The target was a DUF2294 family protein from Bacillaceae.

Target sequence: MNETSSEIEIRTLKRDIAQVYNRVNQEFYATGVRSQRVDVYDDRIIIFAKHKRVTAFKALSKNFWELTTYADAALIVEFKIKLKKIVEDVTGMKVISVLKDYDPESEDAVCVVIFDEKIL

Starting antibody Fv, numbered sequentially along each chain: VH: QVQLVQSGAEVKKPGASVKVSCKASGYTFTDHDIHWVRQAPGQGLEWIGYIDPDDGEPYYNQKFKNRVTMTRDTSTSTAYMELSRLRSEDTAVYYCARLGTVFSSLPHAFAIWGQGTTLTVSS VL: DIQMTQSPSSLSASVGDRVTITCKASQSLSVLSRRKFNWYQQKPGKAPKLLIYAISKLASGVPSRFSGSGSGTDFTLTISPVQAEDFATYYCQQNSGGISTFGAGTKLELK

Every structure and effect described here was predicted by computation, and none rests on measured data.

The first mutant was heavy Y59->N + light G97->Q. Heavy Y59 had rested against target I8, while light G97 had only grazed target I8, E9 and T12. The predicted interaction lost strength against the starting design, which remained the current lead. The mutant could not be placed reliably on the target, so its contacts were unknown. Loss of the aromatic surface or crowding where the glycine had been could have contributed.

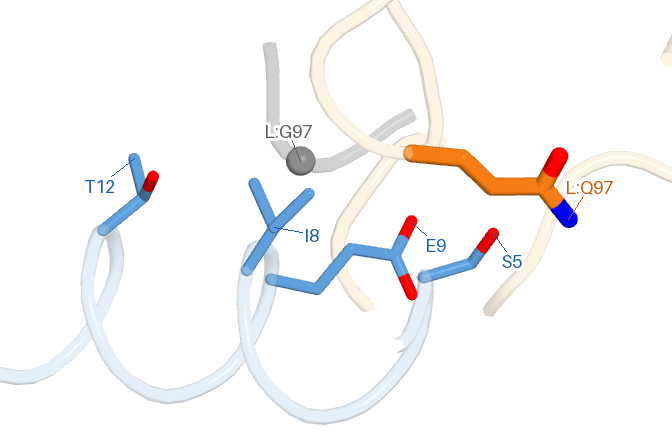
Light G97->Q near target S5, I8, E9 and T12, with the old side chain gray, the new one orange and target residues blue. Throughout, dashed lines are the polar contacts of just the one model drawn; the text counts only contacts that most of the models share.

Light V31->L + light S96->Y altered a CDR-L1 valine lying against target M93 and E117 and a CDR-L3 serine hydrogen-bonded to target S5 and E9. Once these changes were introduced, the antibody became a much weaker predicted binder. No dependable binding arrangement emerged. Both side chains had grown, which suggested a steric problem without locating it.

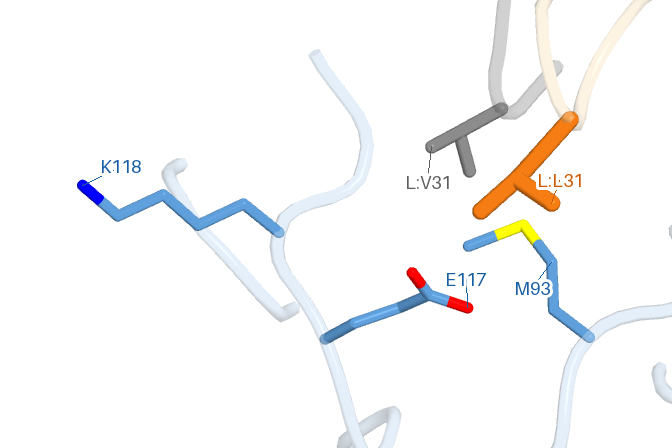
Light V31->L beside target M93, E117 and K118.

In heavy D52->Y + heavy S104->T, the CDR-H2 aspartate had formed salt bridges with target R11 and R15, and the CDR-H3 serine had lacked a steady partner. In simulations of the complex, this mutant was predicted to bind more favorably and became the current lead. Heavy Y52 lay against target R15 and hydrogen-bonded to target Q19, as the heavy D31 backbone now also did. Heavy T104 made no lasting contact. A ring that could cover arginine while offering a hydroxyl to glutamine plausibly suited this helix, although the changes were not tested separately.

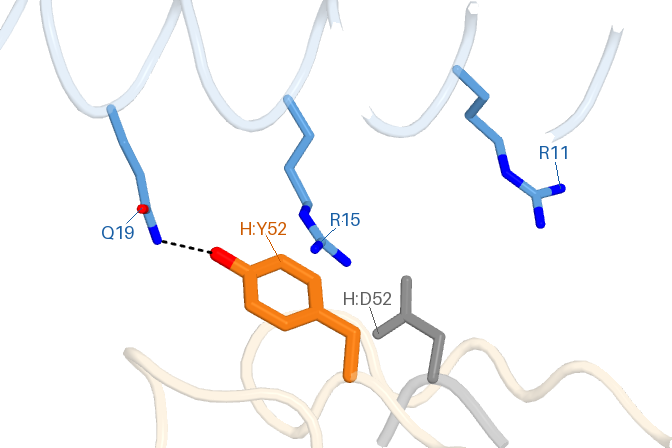
Heavy D52->Y with target R11, R15 and Q19.

Heavy Y59->S + light R34->Y replaced the tyrosine on target I8 and an arginine salt-bridged to target E117. When the pair was modeled, the complex was strongly destabilized relative to the current lead. Neither new residue held a contact, and added packing by heavy V102 and F103 did not compensate. Serine was probably too short to cover the isoleucine, and tyrosine could not supply a positive charge.

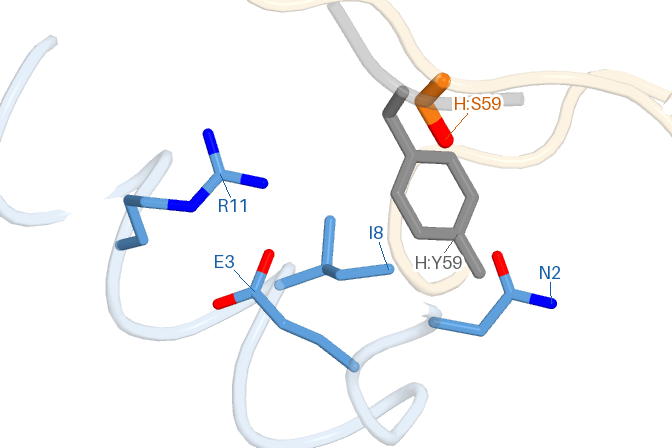
Heavy Y59->S with target N2, E3, I8 and R11.

Heavy F103->L + light L32->I changed a CDR-H3 ring touching target V20 and R23 and a CDR-L1 leucine touching target E9, L13 and I119. Predicted affinity sank below that of the current lead. Heavy L103 met target Q19 and R23, and light I32 met target L13, M93 and I119. The heavy Y52 hydrogen bond and the light R34 salt bridge disappeared, suggesting that even conservative changes of shape could unsettle polar contacts elsewhere.

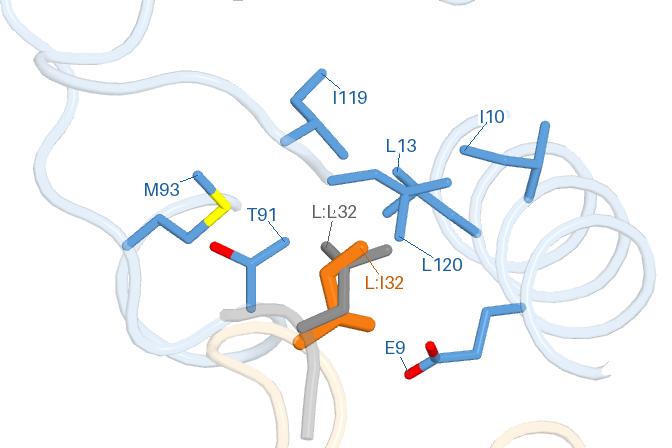
Light L32->I among target E9, L13, M93 and I119.

Next came heavy D31->E + heavy F103->E. Heavy D31 had bonded to target Q19 through its backbone and paired with target R23, while heavy F103 had covered target V20 and R23. The computed interaction kept about the strength of the current lead, which was retained. Heavy E31 only brushed target Q19, and heavy E103 only brushed target R23. The contacts did not explain why so little strength was lost.

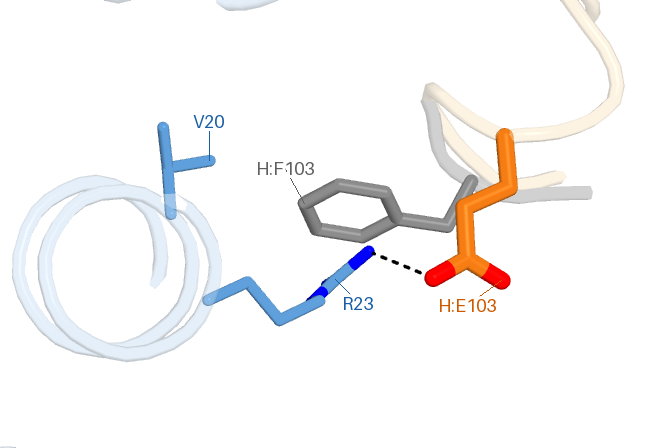
Heavy F103->E beside target V20 and R23.

Light R34->Y + light K36->N exchanged the arginine paired with target E117 and a lysine in marginal contact with target V90. With both changes in place, the antibody was predicted to be a far weaker binder than the current lead. Neither replacement engaged the target, and heavy D31 and Y52 lost their hydrogen bonds to target Q19. This second large loss involving light R34->Y suggested that the salt bridge mattered.

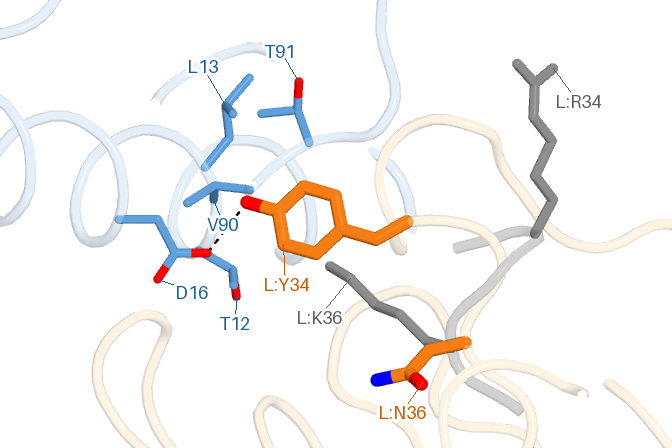
Light R34->Y + light K36->N, with the old binder laid onto the new pose, near target L13, D16, V90 and T91.

Heavy V102->L + heavy P107->R lay within CDR-H3, where the valine had touched target D89 and V90 and the proline had made no steady contact. The mutant was predicted to bind more favorably than the current lead and replaced it. Heavy R107 formed a salt bridge with target D16 and a hydrogen bond with target Q19, despite the like charge of nearby target R15. Heavy L102 lay on target Q19 and R23, and heavy S105 gained a backbone-to-backbone hydrogen bond with target D89. Both the arginine's reach and a resettled loop may have helped.

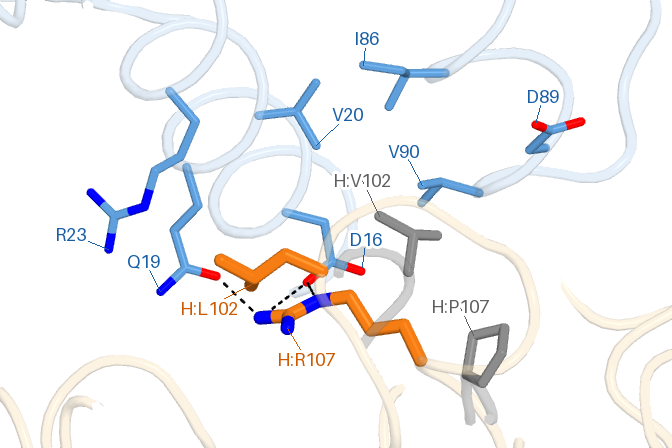
Heavy V102->L + heavy P107->R with target D16, Q19, R23, D89 and V90.

In heavy F103->D + light V31->P, the phenylalanine had been resting on target R23 and I86, and the valine on target M93, E117 and I119. The modeled complex was essentially unaffected, and the current lead stayed. Heavy D103 kept both neighbors and added a salt bridge to target R23, while light P31 retained target M93 and E117. Heavy D31 lost its own bridge to that arginine and heavy S105 its backbone bond, so gains and losses may have canceled.

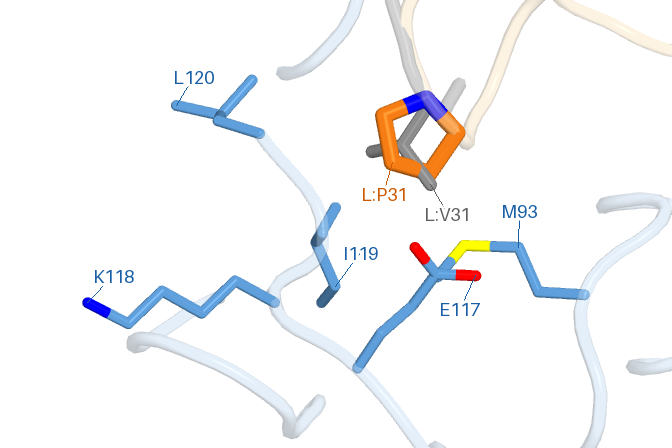
Light V31->P beside target M93, E117 and I119.

Heavy S105->R + heavy R107->P replaced the serine bonded to the target D89 backbone and the arginine engaging target D16 and Q19. Expected affinity fell far below that of the current lead. Neither new residue contacted the target steadily. The loop's net charge was unchanged, which implied that the arginine's placement mattered more than its charge alone.

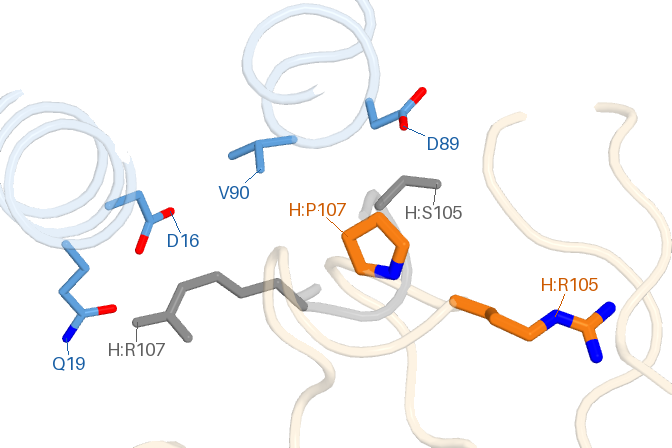
Heavy S105->R + heavy R107->P with target D16, Q19, D89 and V90.

Heavy D33->W + light S96->Y put aromatic residues in place of a CDR-H1 aspartate paired with target R15 and the serine bonded to target S5 and E9. The predicted interaction roughly matched the current lead in strength, and the changes were not kept. Heavy W33 leaned on target R15 and light Y96 on target S5, so packing may have substituted for polar bonds. Light Y96 was thus tolerable here, casting some suspicion on light V31->L in the earlier pairing.

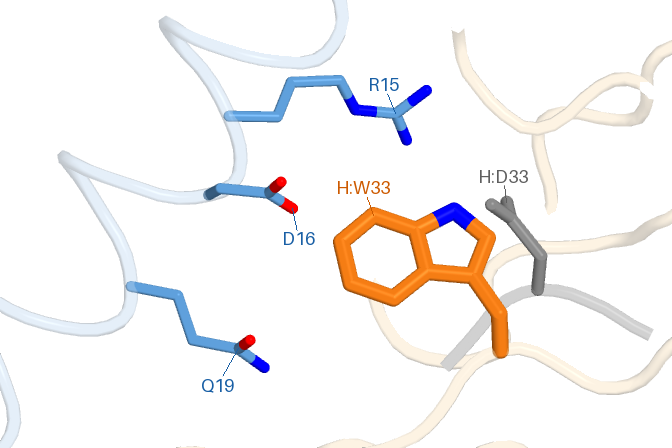
Heavy D33->W near target R15, D16 and Q19.

Heavy Y52->D + heavy T104->D changed the tyrosine engaging target R15 and Q19 and a threonine skimming target D89 and V90. With these aspartates, the antibody became a much weaker binder than the current lead in the model. Heavy D52 paired with target R15, but heavy D104 found no partner, and heavy D31 and S105 lost their polar contacts. Removal of the ring and repulsion from target D89 were both plausible causes.

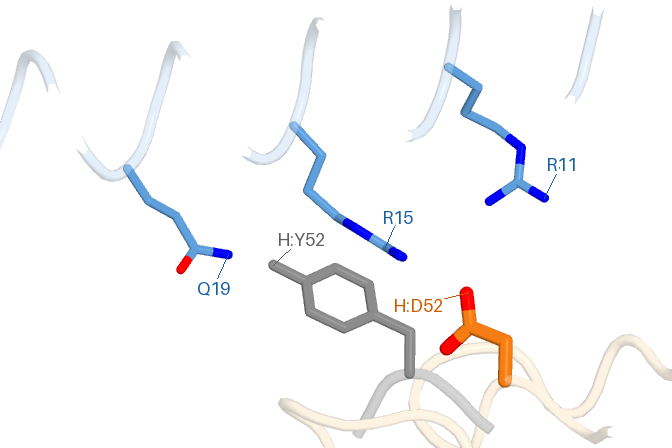
Heavy Y52->D with target R11, R15 and Q19.

Heavy R107->H + light V31->W altered the arginine bound to target D16 and Q19 and the valine on target M93, E117 and I119. In simulations, the mutant was predicted to bind far less favorably than the current lead. Heavy H107 offered only a hydrogen bond to target D16, whereas light W31 kept the valine's partners and reached target F115. The shorter, mostly neutral histidine was probably a poor substitute, and the tryptophan's bulk may have added strain.

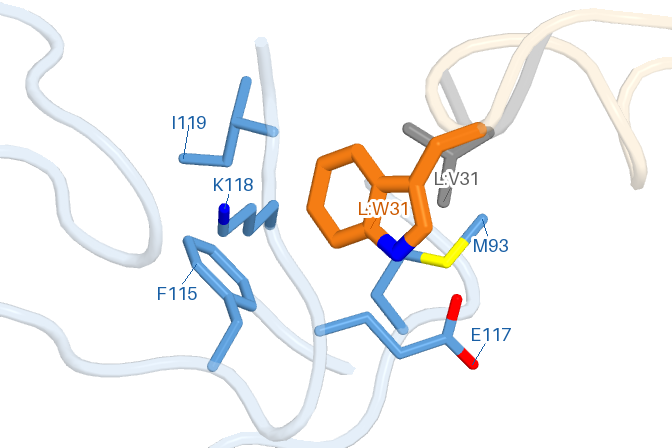
Light V31->W among target M93, F115, E117 and I119.

Heavy R107->A + light G97->L replaced the same partner of target D16 and Q19, along with a glycine whose backbone bonded to target T12. Modeling showed a complex greatly destabilized relative to the current lead. Light L97 preserved that bond and added packing on target E9 and T12, but heavy A107 made no steady contact. The extra packing apparently could not offset the missing arginine.

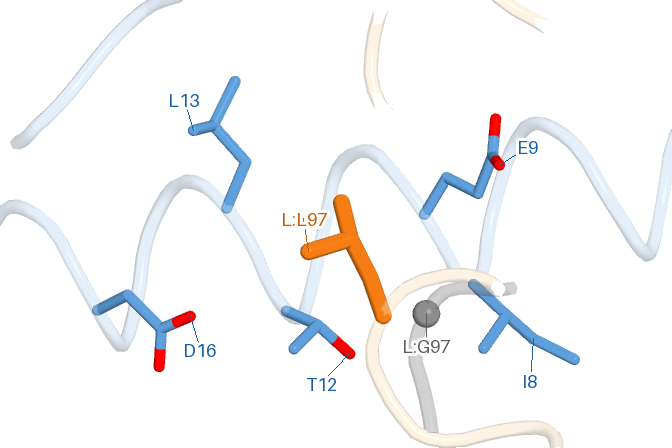
Light G97->L near target I8, E9, T12 and L13.

Heavy A111->L + light V31->P changed a CDR-H3 alanine without steady target contact and the valine against target M93, E117 and I119. Predicted affinity rose above that of the current lead, and both changes were carried forward. Light P31 sat on target M93 and E117, light L32 gained target M93, heavy R107 gained target V90, and heavy Q62 hydrogen-bonded to target N2. Heavy L111 did not engage the target. Since the proline had earlier appeared in a neutral pair, indirect support of the loop by leucine was possible, but credit could not be assigned.

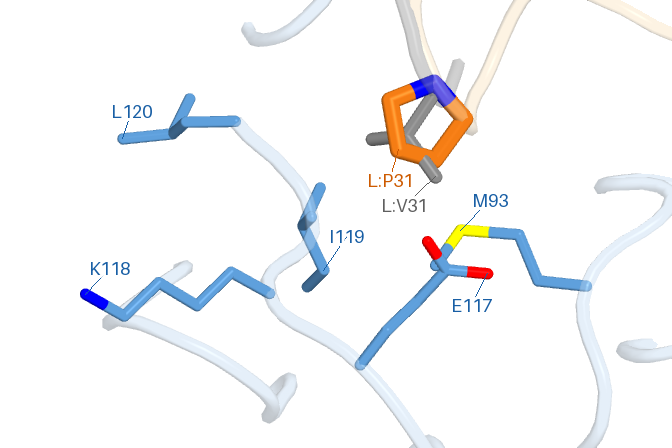
Light V31->P with target M93, E117, K118 and I119.

In heavy I34->M + heavy R107->P, the isoleucine had lacked a target partner, while the arginine had engaged target D16, Q19 and V90. The computed interaction lost strength against the current lead. Neither new side chain made a lasting contact, and loss of the arginine was again the likeliest explanation.

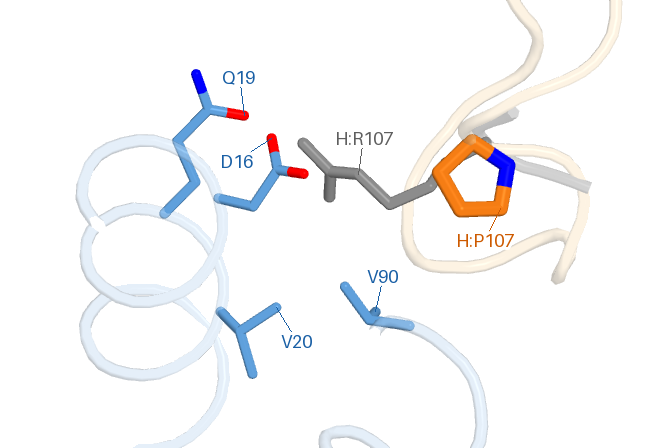
Heavy R107->P near target D16, Q19, V20 and V90.

Heavy F103->Y + heavy T104->V added a hydroxyl to the ring on target V20, R23 and I86 and removed one from the threonine grazing target D89 and V90. Once so changed, the antibody became a far weaker predicted binder than the current lead. Heavy Y103 kept target R23 and I86 but lost target V20, and heavy V104 remained marginal. These small shifts did not account for so large a loss.

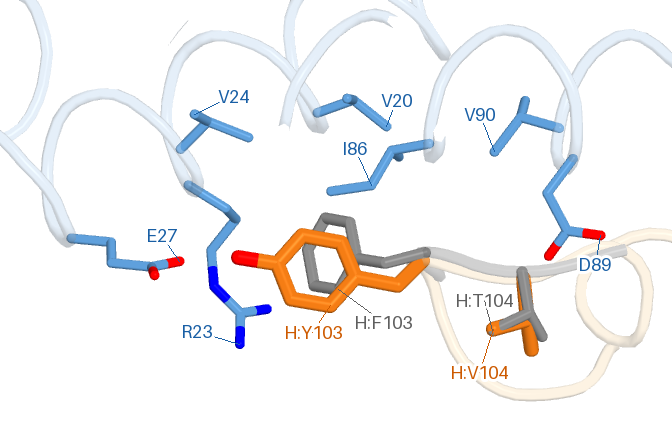
Heavy F103->Y + heavy T104->V with target V20, R23, I86, D89 and V90.

The best design overall carried heavy D52->Y + heavy V102->L + heavy S104->T + heavy P107->R + heavy A111->L + light V31->P. It was predicted to bind far better than the starting antibody, with a confidently modeled interface.

Final sequence: VH: QVQLVQSGAEVKKPGASVKVSCKASGYTFTDHDIHWVRQAPGQGLEWIGYIYPDDGEPYYNQKFKNRVTMTRDTSTSTAYMELSRLRSEDTAVYYCARLGTLFTSLRHAFLIWGQGTTLTVSS VL: DIQMTQSPSSLSASVGDRVTITCKASQSLSPLSRRKFNWYQQKPGKAPKLLIYAISKLASGVPSRFSGSGSGTDFTLTISPVQAEDFATYYCQQNSGGISTFGAGTKLELK

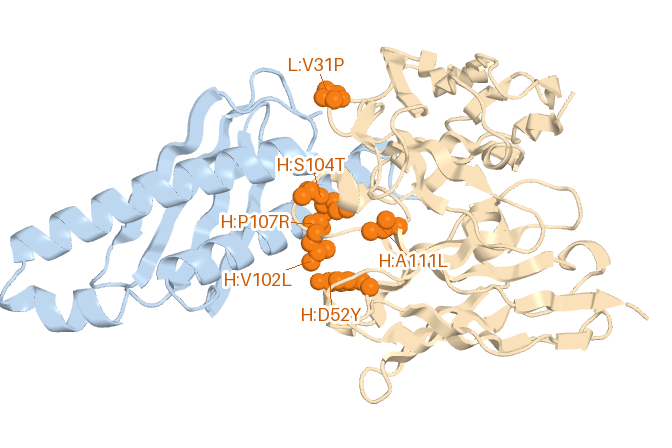
The final complex, with the target pale blue, the binder pale orange and side chains differing from the start as orange spheres.

Because all changes came in pairs, preferences at single positions remained inferences. Along the target helix bearing R15, D16 and Q19, the predictions favored tyrosine at heavy 52 and, most consistently, a long, positive arginine at heavy 107. They also favored an aromatic heavy Y59 over target I8 and a heavy S105 backbone within reach of target D89. In CDR-L1, they favored compact proline or valine at light 31 and leucine at light 32 against the target surface around L13, M93 and I119, with light R34 paired to target E117. Light S30 and S33, never varied, supplied hydrogen bonds to target E9.

Heavy 33 accepted aspartate or tryptophan beside target R15, and heavy 103 accepted phenylalanine or an acidic residue beside target R23. The predictions disfavored mutants that removed heavy R107 or light R34, shrank heavy Y52 or Y59, enlarged light 31 or 97, put leucine or tyrosine at heavy 103, or replaced heavy T104 with aspartate or valine.